Researcher: The target is a DUF1830 domain-containing protein from Leptolyngbyaceae, possibly just one domain of it: MNSLSTSVRSALTFGLCCYVNSTPQVQIARIANIENWYFERVVFPGQRLLFEAPDNAHLEIHTGAIASAVLTDTIACSSLKVKSSEG

The starting binder is a 125-residue nanobody: QLQLQESGPGLVKPSETLSLTCTVSGGPVMTRGTDLGWIRQPPGKGLEWIGHIWSYGITFYNPSLENRVTISVDTSKNQFSLKLSSVTAADTAVYYCARYRGGYSAKSQGLAGYRGQGTLVTVSS

Backbone model:
């Protein structure tokens, strides 16, 4: 899908991803940068989460008190891909 | 609309095994991308993750509990379960089952997941 030809349209490529909440706080993991596609999960301290997402998705991490969680990180889902699922 | 309902004994003696079942109605317990889990809230404390089973096979357990916890799925009964062995008073909590779906389109309007009402389990010496 490189550069190429304008006659080739990019398509979403889904990969298996793994995220770990390494903090002592509850987080909300959210993907909202993909048009018409949504993902949202509560992720507890120490929880390891498997999920499928488009390679161009960004995982937002919202952390803090139950009523006032704030965005504390944004992670490219391509960096969370599980190595053994696709090689 | 999916509904989740916890069932099991409300009182468990120390050193015994806590066993809970979550019954799913309104849809299949497991489909691709489904994550089935258990969480608990000890009195006066925040929610604690116990563990979950992803897509009918891969399990993750809270490291603090991993030697004592088993989560399993019974698709024929549309249920999933928690067993927590060798309980102590520290395991007294409200226990919730939860079912989460993977990513969804705007068309399908799913929430992050469904959670049961919770059931209090008391470990009493």

Where does it sit?

Modeller: On a site made mostly of strands, where the target's charged E40, R41 and E52 lie among its hydrophobic L16, Y38, F44 and L50. Numbering runs sequentially along each chain, without an antibody scheme. Every structure and outcome here is a computed prediction, not a laboratory measurement.

Researcher: Call the best design so far the parent sequence. Would R32W+A112Y hurt how it sticks?

Modeller: Yes, it's predicted to hurt badly. In the parent sequence, R32 in CDR1 forms a salt bridge with target E52, and A112 in CDR3 rests against target E40. The variant has no reliable placement. Losing the charge is a plausible cause, but the mutations aren't separated.

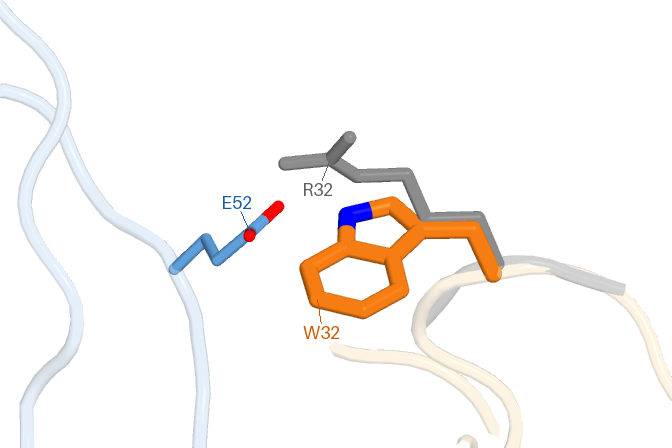
R32W near target E52, overlaid on the earlier pose, with the old side chain gray, the new one orange and the target blue. Throughout, dashed lines are the polar contacts of just the one model drawn; the text goes by what most predictions agree on, which may be fewer bonds.

Researcher: Does R32L+Y100R bind more tightly than the parent sequence?

Modeller: No, predicted binding is far weaker, with no convincing pose. Leucine cannot pair with target E52, and CDR3's Y100, which lay against target R41, becomes a positive residue that may repel it.

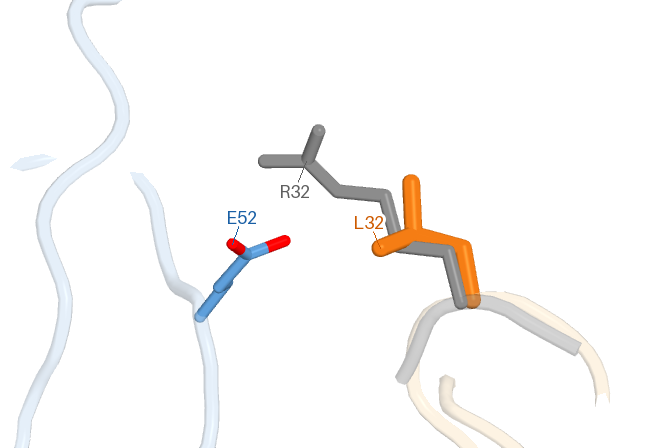
R32L near target E52, overlaid on the earlier pose.

Researcher: How does D35I+S105T alter recognition?

Modeller: Modelled recognition worsens sharply, and the binder's position becomes uncertain. CDR1's D35 had a salt bridge with target R41, which isoleucine cannot make. CDR3's S105 only grazed target N36 and Y38, so I suspect the lost acid more.

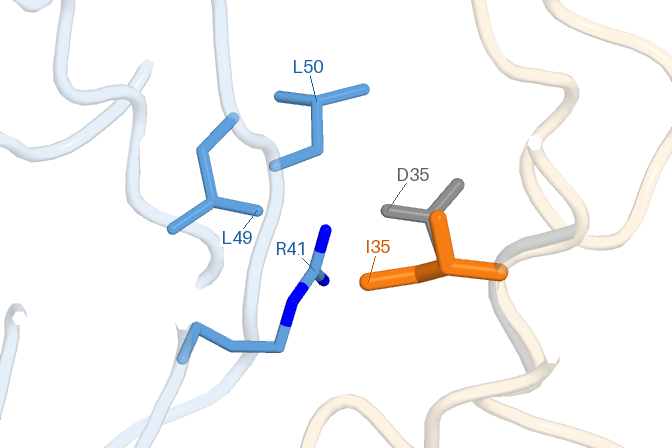
D35I on the earlier pose, with target R41, L49 and L50.

Researcher: Is G33N+A112F a gain-of-affinity pair?

Modeller: Yes, predicted affinity improves greatly, and this becomes the parent sequence. In CDR1, G33 had no steady partner, whereas N33 lies against target E52 and hydrogen-bonds to its backbone. F112 trades alanine's contact with target E40 for V42 and I66, hydrophobic partners that suit its ring. The binder's G103 also gains a backbone hydrogen bond with target Y38. Either mutation, or both, could be responsible.

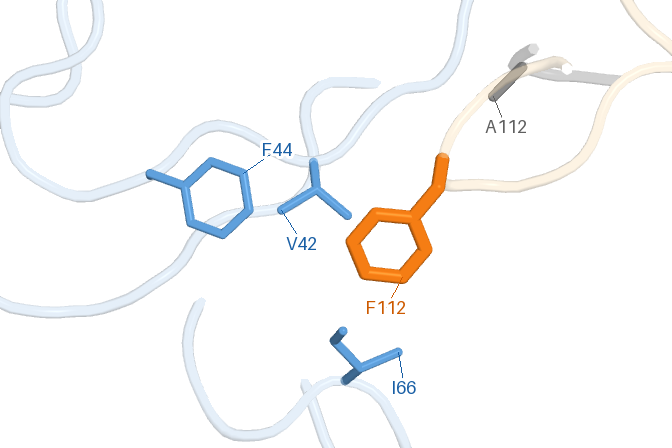
A112F with target V42, F44 and I66, the old binder overlaid on the new pose.

Researcher: Should R32K+K107G keep, gain or lose binding?

Modeller: It's expected to lose a great deal, and no dependable pose remains. Lysine keeps the charge at binder position 32 but lacks arginine's broad, flat tip for engaging target E52. Glycine removes the CDR3 side chain that leaned on target Y38, and may loosen the loop.

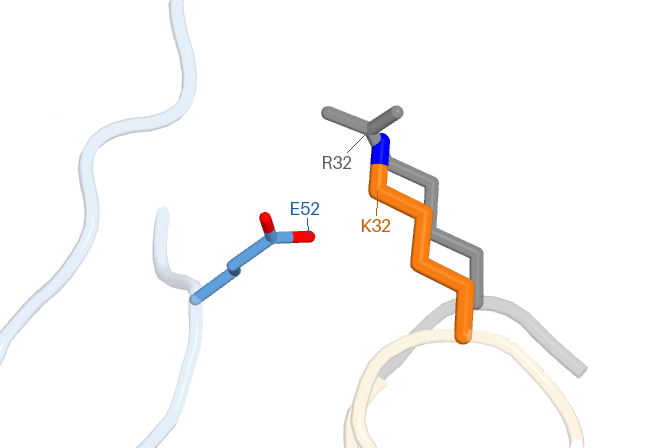
R32K beside target E52.

Researcher: Does A106G bind less or more avidly?

Modeller: Less avidly, by prediction. CDR3's A106 sat against target Y38, while glycine only brushes Y38 and N36. The binder's G103 and K107 also lose their contacts with Y38, suggesting that alanine helps hold the loop in shape.

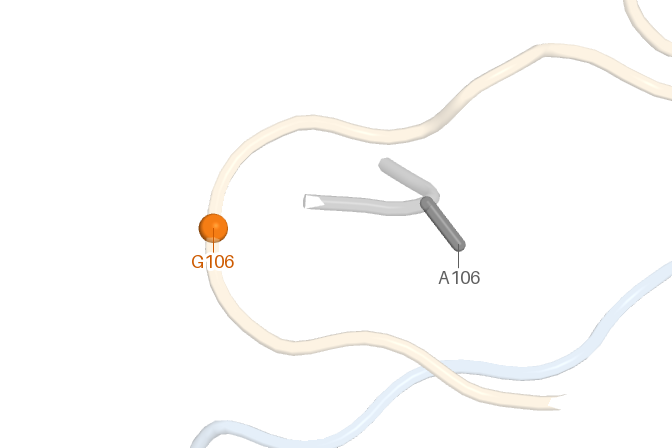
A106G, the old binder overlaid on the new pose, with no target residue near enough to draw.

Researcher: Would G103M+L111E, both in CDR3, hurt binding?

Modeller: Yes, it's predicted to hurt. M103 keeps the backbone bond with target Y38 and adds a hydrogen bond to W37. But L111 nestled against target I28, E40 and V42, bonding to V42's backbone, and E111 holds none of these. An acid probably fits poorly between hydrophobic residues and another acid.

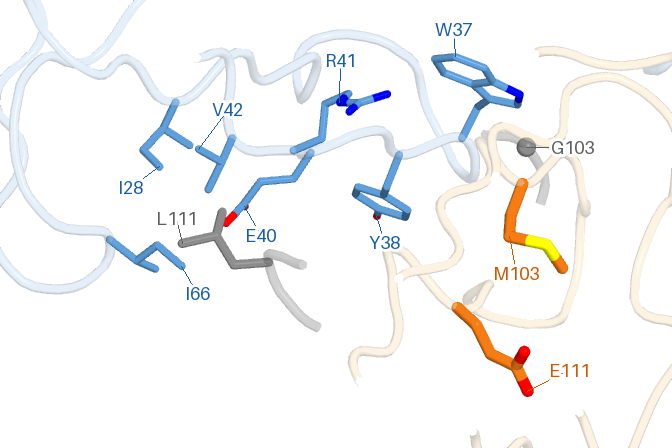
G103M+L111E with target residues including I28, W37, Y38, E40 and V42.

Researcher: Does W54Y+Y100N bind more tightly?

Modeller: No, computed binding is much weaker. CDR2's W54 spanned target L16, L50, F51 and E52. Tyrosine instead touches L49 and L50 and hydrogen-bonds to the backbone of R48 and L50. The binder's N100 still meets target R41, but its L111 loses the backbone bond with target V42.

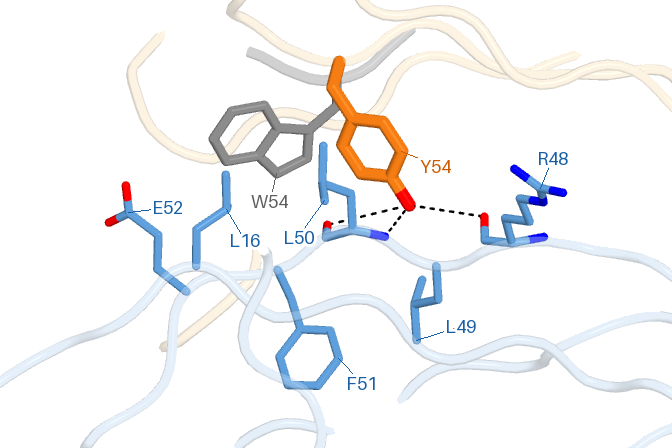
W54Y with target L16 and R48 through E52.

Researcher: How does W54Y alone alter recognition?

Modeller: Predicted recognition worsens greatly even without Y100N. Tyrosine keeps target L16, L50 and F51, and the bond to L50's backbone, but no longer reaches E52. The bond between binder G103 and target Y38 also goes. The larger tryptophan ring probably fills this patch better.

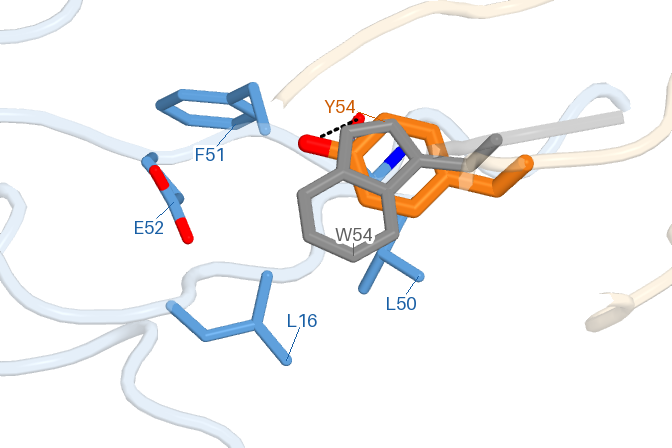
W54Y with target L16, L50, F51 and E52.

Researcher: Does I58Q+K107L raise affinity?

Modeller: No, expected affinity drops steeply, and the binder can't be placed with confidence. CDR2's I58 made a hydrophobic contact with target L50, which polar glutamine may serve poorly. Binder K107 lay against target Y38, so its replacement could contribute too.

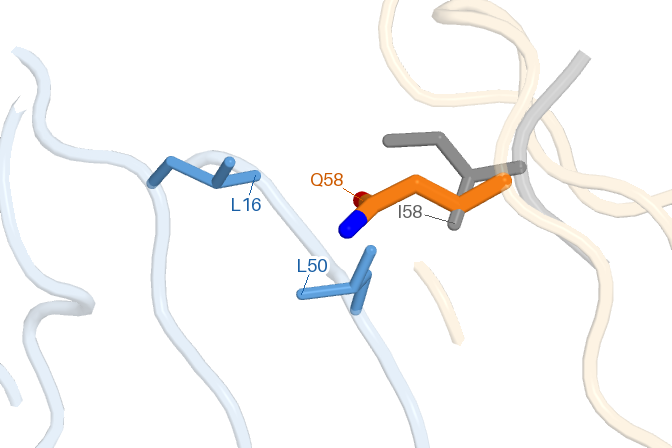
I58Q on the earlier pose, with target L16 and L50.

Researcher: Is Y56S+L111P expected to keep, gain or lose binding?

Modeller: It's expected to gain, and both mutations enter the parent sequence. P111 retains leucine's contacts with target I28, E40 and V42, including the backbone bond, and adds I66. Binder Y104 also picks up target F39. Proline may steady CDR3. Position 56 in CDR2 has no steady contact either way, though an indirect effect remains possible.

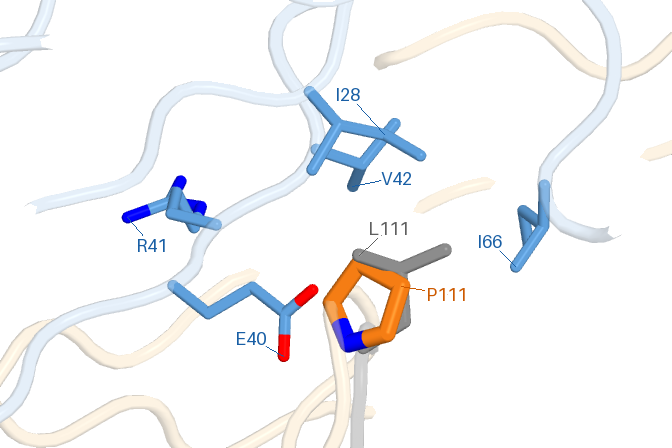
L111P with target I28, E40, R41, V42 and I66.

Researcher: Does K107R+P111L bind less or more avidly?

Modeller: About equally, as modelled, so the parent sequence stays. Restoring leucine gives up target I66. Binder K107 has no steady partner in this parent sequence, while R107 reaches target Y38 but approaches the like charge of target R30. Binder Y104 shifts from target Y38 and F39 to N36 and W37. These changes may cancel out.

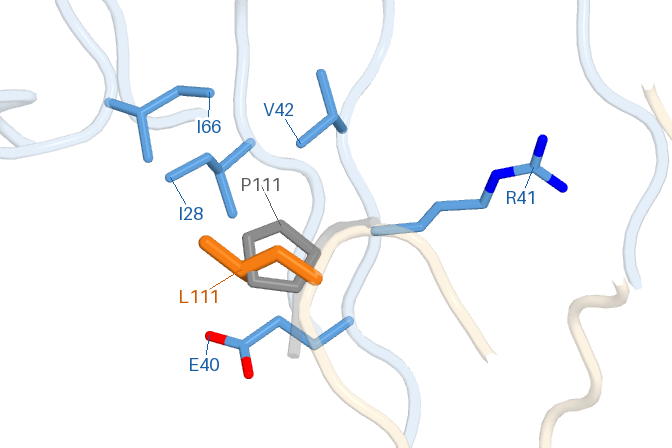
P111L with target I28, E40, R41, V42 and I66.

Researcher: Would D35E+K107R hurt binding?

Modeller: Yes, it's predicted to hurt severely. E35 keeps the salt bridge with target R41, but binder N33 loses its hold on target E52, and binder W49 its bond to target P45's backbone. R107 again sits near target R30 and Y38. Since K107R was tolerated alongside P111L, the longer acid is the likelier cause, perhaps by displacing CDR1.

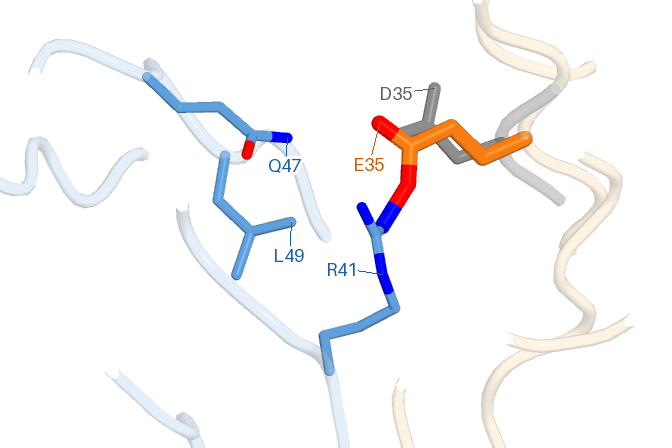
D35E with target R41, Q47 and L49.

Researcher: Does W54V bind more tightly?

Modeller: No, predicted binding is far weaker, without a trustworthy pose. Valine is hydrophobic, but presumably too small to cover target L16, L50 and F51 as tryptophan did.

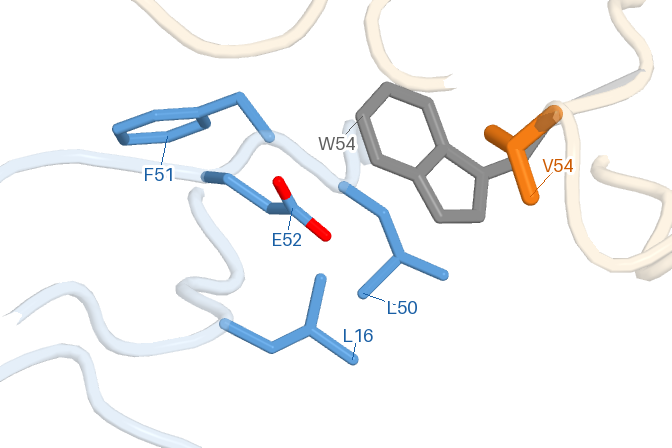
W54V on the earlier pose, with target L16, L50, F51 and E52.

Researcher: How does D35A+F112W alter recognition?

Modeller: Computed recognition is much worse, and no clear placement emerges. Alanine removes the salt bridge with target R41, while tryptophan may be too bulky where F112 met target V42 and I66. Their effects can't be told apart.

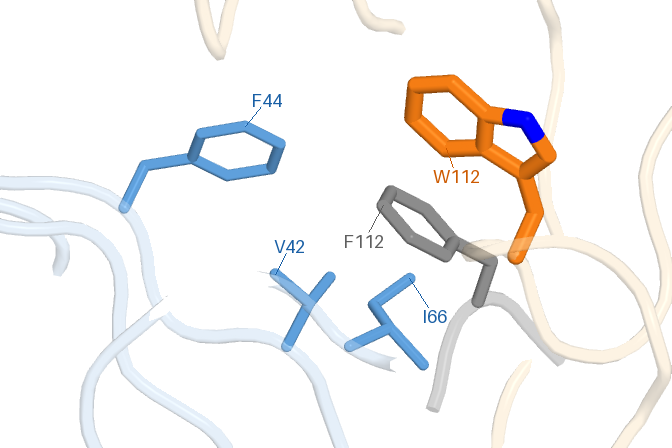
F112W on the earlier pose, with target V42, F44 and I66.

Researcher: Is S105D a gain-of-affinity mutation?

Modeller: Yes, predicted affinity improves, and it is carried forward. Serine and aspartate both just skim target N36, so direct contacts don't explain the gain. Elsewhere, binder W54 regains target E52, and binder Y104 leaves target Y38 and F39 for W37, hinting that CDR3 settles differently.

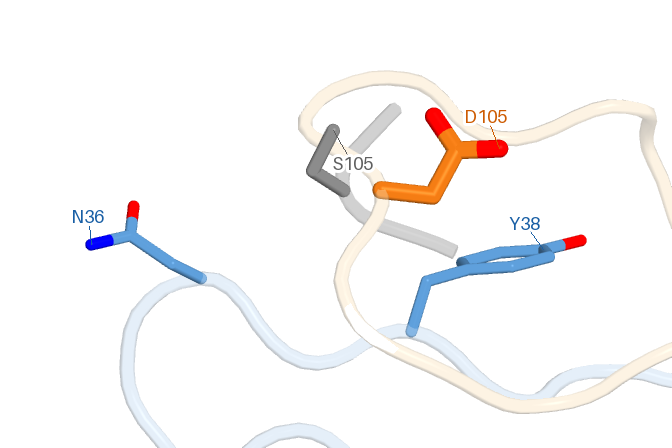
S105D with target N36 and Y38.

Researcher: Which design ranks best overall?

Modeller: The one carrying G33N+Y56S+S105D+L111P+A112F, which has a confident modelled interface and is predicted to bind far better than the start: QLQLQESGPGLVKPSETLSLTCTVSGGPVMTRNTDLGWIRQPPGKGLEWIGHIWSSGITFYNPSLENRVTISVDTSKNQFSLKLSSVTAADTAVYYCARYRGGYDAKSQGPFGYRGQGTLVTVSS

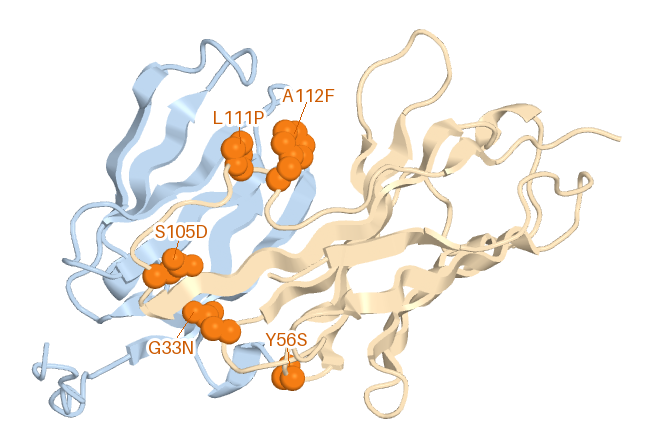
The whole final complex, target pale blue and binder pale orange, with side chains that differ from the start as orange spheres.

Researcher: What does this target want from a binder?

Modeller: The predictions favor complementary charges in CDR1: arginine at 32 for target E52 and aspartate at 35 for target R41, with asparagine at 33 bonding to E52's backbone. In CDR2 they favor tryptophan at 54 across target L16, L50 and F51, beside a hydrophobic I58. In CDR3 they favor proline or leucine at 111 and phenylalanine at 112 against target I28, V42 and I66, plus aspartate at 105 and alanine at 106. The binder's framework residues I39, L47 and W49 cover target F44, but were never varied.

They disfavor a smaller side chain at 54 and glycine at 106, both seen in single mutations. Replacing R32 or D35, even with the same charge, also looks unfavorable, as do glutamine at 58 and an acid at 111, though that evidence comes from paired mutations and is less certain.